The surface covered by this binder consisted of one face of a helix near the start of the target chain, the long loop that follows it, and a tyrosine from a nearby strand. The target was the tail completion protein of an uncultured Caudovirales phage, and the binder was a 78-residue helical miniprotein.

Target sequence: MTITNAVRAVFDNQLASTADIPEIAFQNVPYVHAPGTPFIKATLTPTSTRLATMGDTPKQRYQGLYRLLVCVPEAEGVGVGYDLVDTLLARFPASLDITYNGQSVTVEYSEVGASFLDSPYYCTPITVAWYTYHQ

Starting binder: SEAERQFRLEVFEANEELFELLEEYPEKEHVKIYNENIKKLQKIYKKYRGKKKIEERVQREIEVPKKQRDEVKEKLAQ

A model of the two together, with the target as the first chain:
């Protein structure tokens, strides 16, 4: 398992374990959603690696983004989407350390992007910036 | 609900095992690997029997590996 795929599994597990969220469209699984129901699309994007520490044991810093697209049927109103965004932001707070299956990652920050209409859905993007160190 | 959360985690873990096996073994073994994943999902279905919302979702979840298995079967027959 590559480090990128291991980090994806860390974030996907954290998302999957979240209470009171709709169906998730994972990046690596074809998704057939029920029309007219809310869903979350999850995508991991690595962005860079760099040398972070030069002590006796140098480390590689891997970093990237975990992007969530919160999709709510436009007819249900904006409040359902905002509640879901708040739940997800609380699930991925800055400085959170997550470990799954031997891989660790730290959340650097989480931010909400501008909502947009993609009929029949009103969609709100969330970006979770992450990093991890390897020797 | 808590039942929905537990169901989602069980399916997630079953599919992570599937993906590890698909990486480890050559394509000629993939039909068998998908069949084992389908069996695990059917066990999850049985565990949550009587919870109609979860039952309907499990049927959709099982169709994914069935379709992927059938695509591999068709490719190997070529």
């Amino acid at each position: 398992m590559t480090i990128t795929n291991a980090v994806r599994a860390v974030f996907d597990n954290q998302l999957a374990s979240t209470a009171d969220i709709p169906e998730i469209a994972f990046q690596n699984v074809p998704y057939v959603h029920a029309p007219g129901t809310p869903f979350i699309k999850a995508t991991l994007t690595p962005t860079s690696t760099r040398l972070a520490t030069m002590g006796d044991t140098p480390k590689q810093r891997y970093q990237g983004l975990y992007r969530l697209l919160v999709c709510v049927p436009e007819a249900e109103g904006v409040g359902v989407g905002y509640d879901l965004v708040d739940t997800l932001l609380a699930r991925f707070p800055a400085s959170l350390d997550i470990t799954y299956n031997g891989q660790s990652v730290t959340v650097e920050y989480s931010e909400v992007g501008a909502s947009f209409l993609d009929s029949p859905y009103y969609c709100t993007p969330i970006t979770v910036a992450w990093y991890t160190y390897h020797q | 609900s808590e039942a929905e959360r537990q169901f989602r985690l069980e399916v997630f873990e079953a599919n992570e095992e599937l993906f590890e096996l698909l990486e480890e073994y050559p394509e000629k073994e993939h039909v068998k690997i998908y069949n084992e994943n389908i069996k695990k999902l059917q066990k999850i279905y049985k565990k949550y029997r009587g919870k109609k919302k979860i039952e309907e979702r499990v049927q959709r979840e099982i169709e994914v590996p069935k379709k992927q298995r059938d695509e591999v079967k068709e490719k190997l027959a070529q």

Nothing was measured in a lab; the structures and the outcomes all came from computational prediction. Each variant carried one or two substitutions in the binder and was compared with the parent sequence, meaning the best design up to that point.

## Variant 1: positions 8 and 23

Changing arginine 8 to methionine and glutamate 23 to lysine was predicted to weaken binding greatly. In the parent, Arg8 on the binder's first helix hydrogen-bonded to the backbone of target Ala16, Thr18 and Ile21, and lay against Ala16, Ile21 and Ile24. Binder Glu23 only grazed target Met1 and Asn5.

The variant could not be placed on the target with confidence. Methionine's side chain cannot donate hydrogen bonds, which made position 8 the likelier cause, although the substitutions were not separated.

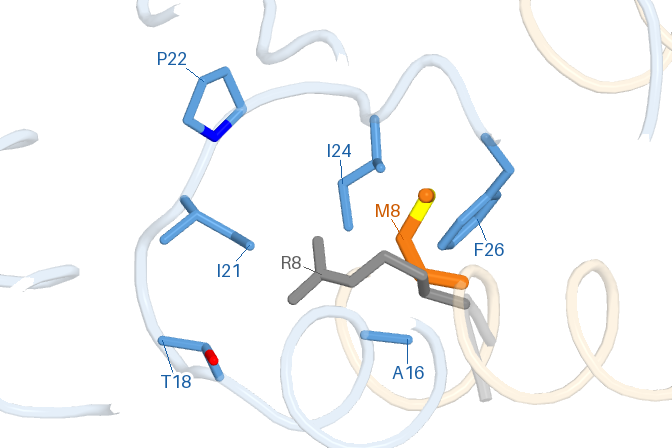
Arginine 8 to methionine near target Ala16, Thr18, Ile21 and Ile24, with the old side chain in gray, the new one in orange and target residues in blue. Only one of the repeated predictions is pictured each time, with dashes for its possible hydrogen bonds; the text counts only contacts that most of the models share.

## Variant 2: positions 8 and 57

Next came arginine 8 to lysine with arginine 57 to tyrosine; relative to the parent, predicted binding deteriorated sharply. Arg57, on the binder's third helix, had formed a salt bridge with target Glu23, which uncharged tyrosine cannot do. Lysine kept the charge at position 8 but changed the group carrying it. No reliable pose emerged, and either substitution could have been responsible.

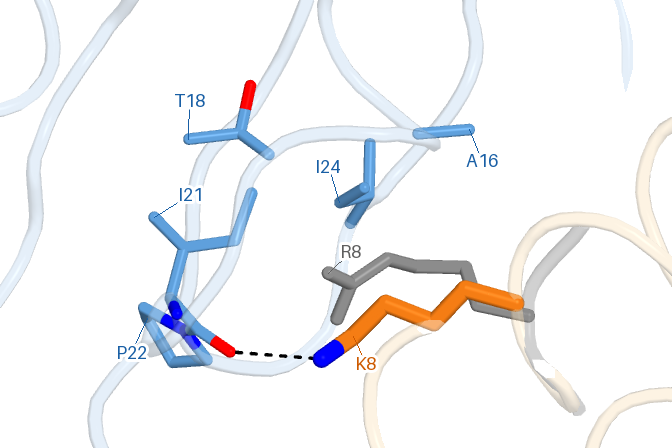
Arginine 8 to lysine, shown with target Ala16, Thr18, Ile21 and Ile24.

## Variant 3: position 8

For arginine 8 to lysine alone, the predicted affinity declined steeply. Again there was no dependable pose, so this substitution was enough to do the damage without the tyrosine.

Positive charge was evidently insufficient. Arginine ends in a broad, flat guanidinium group that can donate hydrogen bonds to several backbone carbonyls at once. Lysine's compact amino group probably could not span target Ala16, Thr18 and Ile21 in the same way.

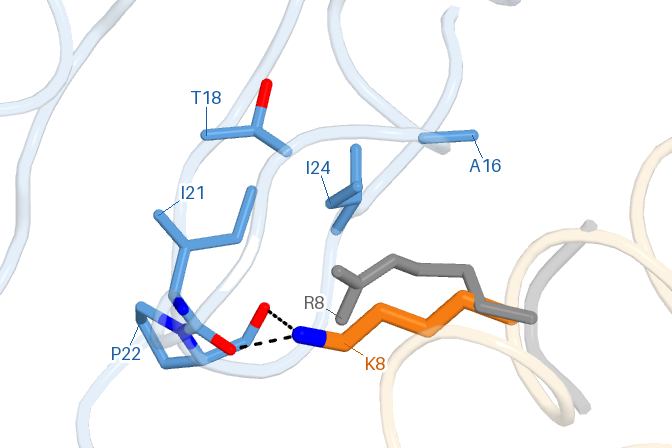
The lone arginine 8 to lysine substitution beside target Ala16, Thr18, Ile21 and Ile24.

## Variant 4: positions 61 and 65

With glutamate 61 to methionine and proline 65 to alanine, predicted binding went up. Both positions lay in the binder's third helix, and neither touched the target consistently before or after. Elsewhere, binder Phe12 gained contact with target Ala9 and binder Arg57 with target Tyr31, while binder Glu20 lost contact with target Met1.

Proline disrupts helices, whereas alanine and methionine suit them, so a steadier helix may have presented its interface residues better. That is an inference, and neither substitution could be credited alone. Both were carried into the new parent sequence.

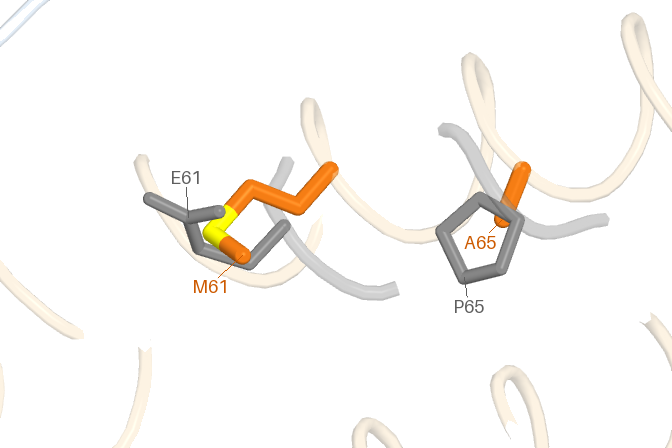
Glutamate 61 to methionine and proline 65 to alanine, with no target residue near enough to be drawn.

## Variant 5: positions 8 and 16

All told, the variant with arginine 8 to phenylalanine and glutamate 16 to threonine was expected to bind far more weakly. Phenylalanine had no way to reproduce Arg8's hydrogen bonds to the target backbone. Threonine, short and neutral, could not replace the salt bridge between binder Glu16 and the target's own Arg8. The pose became uncertain, leaving each substitution's share unknown.

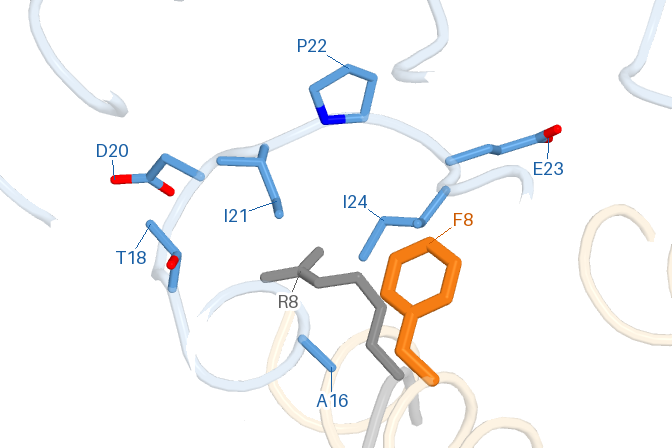
Arginine 8 to phenylalanine among target Ala16, Thr18, Ile21, Glu23 and Ile24.

## Variant 6: position 19

Relative to the parent, phenylalanine 19 to asparagine strengthened the modelled association. Phe19, on the binder's first helix, had rested against target Val29, whereas Asn19 hydrogen-bonded to the backbone of target Asn28. Other contacts appeared along the helix: binder Val11 met target Phe26, binder Asn15 met target Val29, and binder Glu16 hydrogen-bonded to target Asn28.

A small amide seemed to suit this stretch of loop better than a bulky ring, perhaps by letting the helix settle closer. Asn19 joined Met61 and Ala65 in the parent sequence.

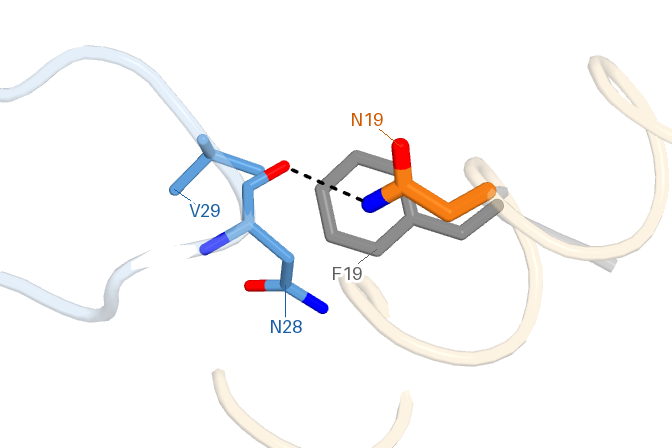
Phenylalanine 19 to asparagine next to target Asn28 and Val29.

## Variant 7: position 60

Changing arginine 60 to phenylalanine was predicted to weaken binding substantially. Arg60, on the binder's third helix, had formed a salt bridge with target Glu23, hydrogen-bonded to the backbone of Val32, and touched His33 and Ala34. Phe60 merely leaned on Val32.

The losses reached the first helix too, including binder Asn19's hydrogen bond and the packing of binder Arg8 on target Ala16 and binder Val11 on target Phe26. Arg60's polar contacts apparently helped seat the whole binder.

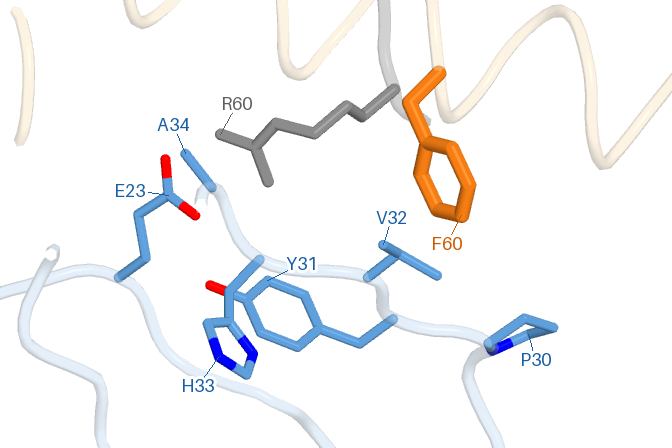
Arginine 60 to phenylalanine, shown with target Glu23, Val32, His33 and Ala34.

## Variant 8: positions 8 and 57

This variant paired arginine 8 to phenylalanine with arginine 57 to isoleucine; predicted binding deteriorated badly. In the current parent, Arg57 hydrogen-bonded to the backbone of target Ile24 and touched Tyr31, besides its salt bridge with Glu23. Nonpolar replacements removed the hydrogen-bonding groups at both binder positions, and no trustworthy pose was found. Given the earlier sensitivity of position 8, this said little about position 57 itself.

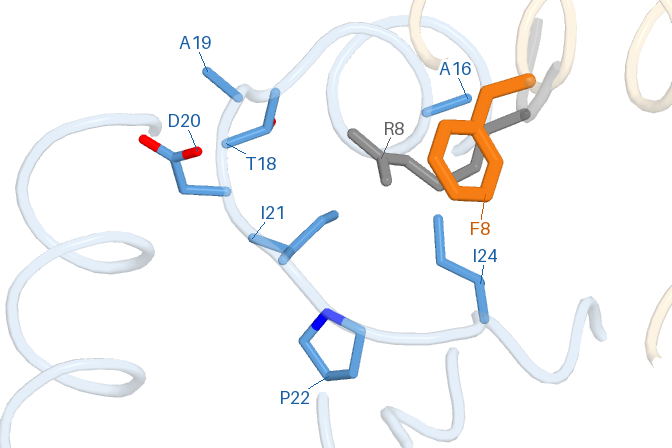
Arginine 8 to phenylalanine near target Ala16, Thr18, Ile21 and Ile24, with the variant laid onto the earlier design's pose.

## Variant 9: positions 7 and 19

For the variant with phenylalanine 7 to serine and asparagine 19 to phenylalanine, the computed affinity declined. Binder position 7 had no lasting target contact with either side chain. The restored Phe19 lay against target Asn28 and Val29 but gave up the backbone hydrogen bond.

The first helix lost its Val11 and Asn15 contacts, while binder Arg5 gained target Thr18 and Ala19, and binder Phe12 traded target Ala9 for Ala16. The result fitted a preference for asparagine at position 19, though the serine may also have contributed.

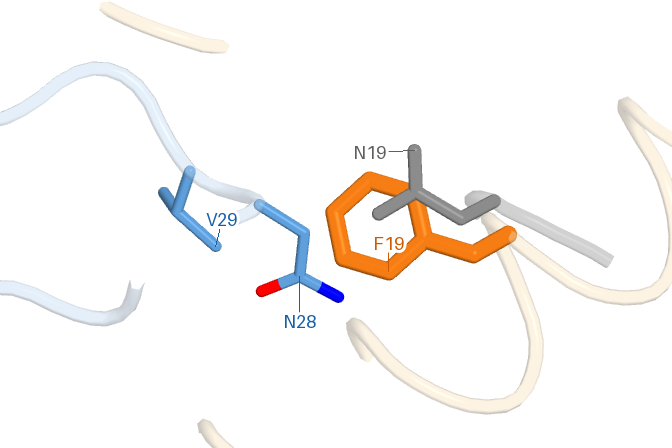
Asparagine 19 to phenylalanine beside target Asn28 and Val29.

## Variant 10: position 8

With arginine 8 to tyrosine, predicted binding went down a long way. The complex no longer had a well-defined arrangement. Tyrosine can donate a hydrogen bond, but a hydroxyl on a rigid ring was probably a poor match for the target backbone around Ala16, Thr18 and Ile21. Like lysine, it offered only part of arginine's chemistry.

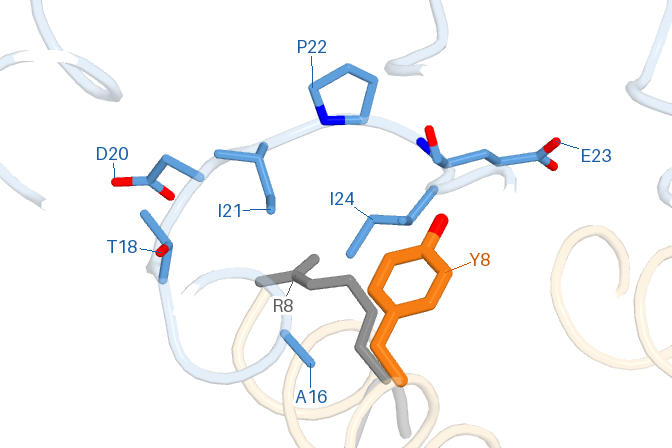
Arginine 8 to tyrosine among target Ala16, Thr18, Ile21, Glu23 and Ile24.

## Variant 11: positions 5 and 16

Overall, the variant with arginine 5 to isoleucine and glutamate 16 to tryptophan was expected to bind much more weakly. Binder Arg5 had only rested on target Ser17, while binder Glu16 made a salt bridge to target Arg8 and a hydrogen bond to Asn28. A large neutral ring in place of that carboxylate seemed the likelier problem, but with two changes and no reliable pose, the cause stayed open.

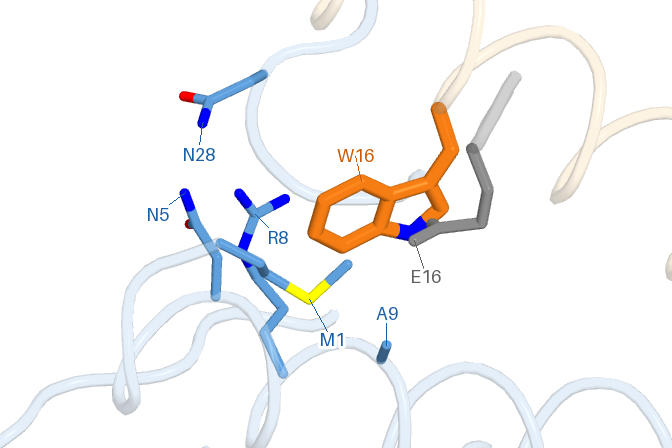
Glutamate 16 to tryptophan near target Asn5, Arg8, Ala9 and Asn28.

## Variant 12: positions 27 and 57

Compared with the parent, glutamate 27 to isoleucine plus arginine 57 to valine markedly weakened the modelled association. Position 27, in the binder's second helix, made no persistent target contact in either form. Val57 still touched target Glu23, but the salt bridge, the hydrogen bond to Ile24 and the contact with Tyr31 were gone. Binder Val11 also left target Phe26.

These losses pointed to a need for length and charge at position 57, although an indirect effect of Ile27 could not be excluded.

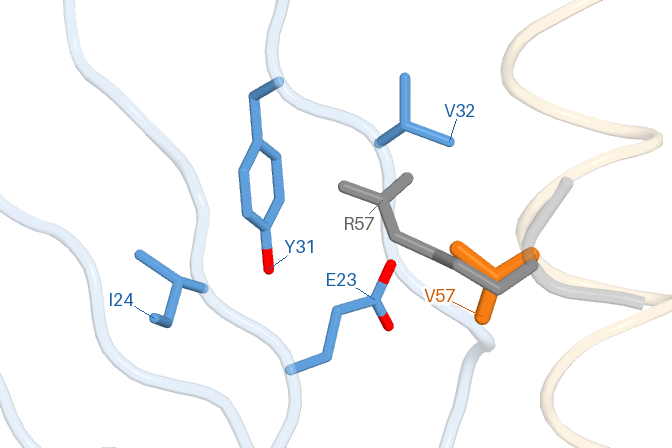
Arginine 57 to valine, shown with target Glu23, Ile24, Tyr31 and Val32.

## Variant 13: positions 57 and 60

Changing arginine 57 to valine and arginine 60 to histidine was predicted to weaken binding severely. Both arginines had formed salt bridges with target Glu23 and hydrogen bonds to the loop's backbone. Valine is nonpolar, and histidine is shorter than arginine and mostly uncharged at neutral pH. Leaving that glutamate without its partners may explain why no convincing pose remained.

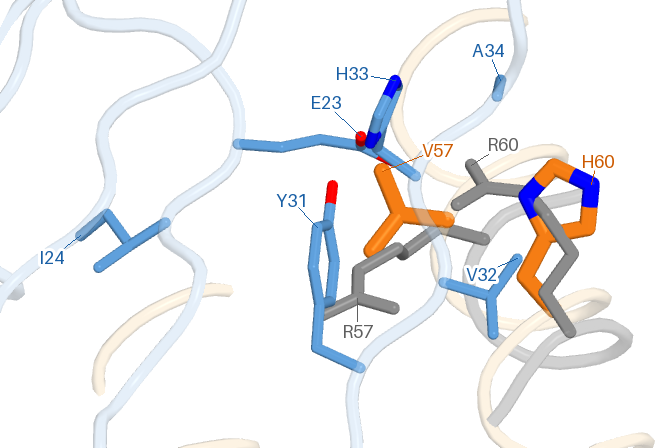
Arginine 57 to valine and arginine 60 to histidine near target Glu23, Ile24, Tyr31, Val32 and His33.

## Variant 14: positions 8 and 16

Here arginine 8 to methionine was combined with glutamate 16 to isoleucine; against the parent, predicted binding deteriorated steeply. Neither new side chain could supply the old polar contacts, from binder Arg8 to the target backbone and from binder Glu16 to target Arg8 and Asn28. As in variant 5, the placement was unresolved and the two effects could not be told apart.

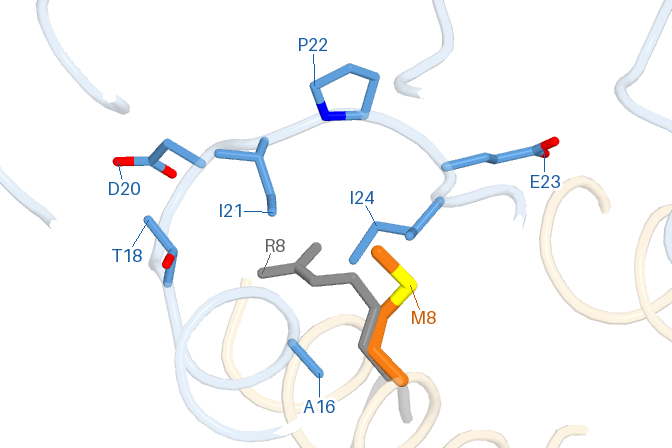
Arginine 8 to methionine beside target Ala16, Thr18, Ile21, Glu23 and Ile24.

## Variant 15: positions 9 and 13

For the variant with leucine 9 to proline and glutamate 13 to phenylalanine, the predicted affinity fell drastically. Binder Leu9 had packed against target Ala16 and Ser17, while binder Glu13 just brushed target Tyr100. No dependable pose was obtained. Proline lacks the backbone NH a helix relies on and may have distorted the helix right beside binder Arg8, though Phe13 was never tested separately.

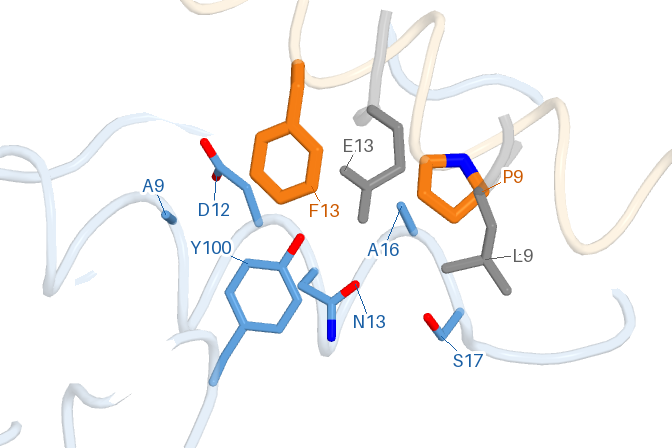
Leucine 9 to proline and glutamate 13 to phenylalanine near target Asn13, Ala16, Ser17 and Tyr100.

## Variant 16: position 12

With phenylalanine 12 to tyrosine, predicted binding went down sharply. Binder Phe12 had nestled among target Ala9, Asp12, Asn13, Phe26 and Tyr100. Adding just a hydroxyl left the binder without a clear placement, suggesting that this site lacked either room for the group or a suitable hydrogen-bonding partner.

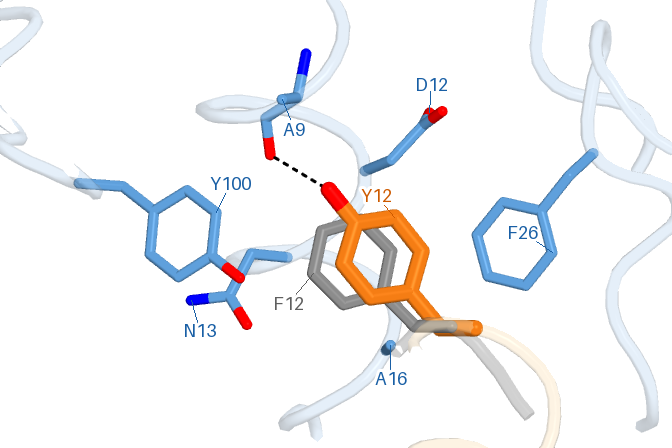
Phenylalanine 12 to tyrosine among target Ala9, Asp12, Asn13, Phe26 and Tyr100.

## The resulting design

The best design was variant 6, carrying phenylalanine 19 to asparagine, glutamate 61 to methionine and proline 65 to alanine. It had a confidently modelled interface and was predicted to bind far better than the starting sequence.

Final binder: SEAERQFRLEVFEANEELNELLEEYPEKEHVKIYNENIKKLQKIYKKYRGKKKIEERVQRMIEVAKKQRDEVKEKLAQ

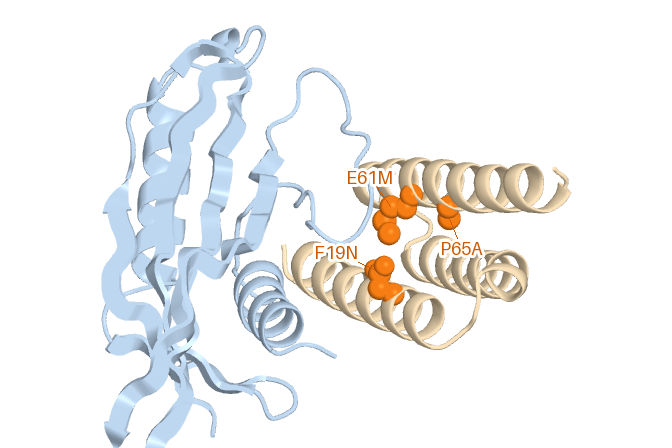
The whole final complex, with the target in pale blue, the binder in pale orange and the side chains that differ from the start as orange spheres.

## What the predictions favor

On the binder's first helix, the predictions favored arginine at position 8 to hydrogen-bond with the backbone of target Ala16, Thr18 and Ile21. Position 12 called for a plain phenylalanine ring against target Phe26 and Tyr100, and position 19 for a small polar asparagine reaching the backbone of target Asn28. Glu16, paired with target Arg8, and Leu9, against target Ala16 and Ser17, also looked worth keeping, though neither was changed alone.

On the third helix, they favored long, positively charged arginines at positions 57 and 60 to engage target Glu23 and the loop's backbone, with the cleaner evidence at 60. Methionine 61 and alanine 65 helped as a pair without steadily touching the target.

The changes to avoid were hydrophobic replacements for the charged interface residues and, probably, proline within the contacting helices. Even conservative swaps deserved caution, since lysine at position 8 and tyrosine at position 12 were each enough to cause a large loss of predicted binding.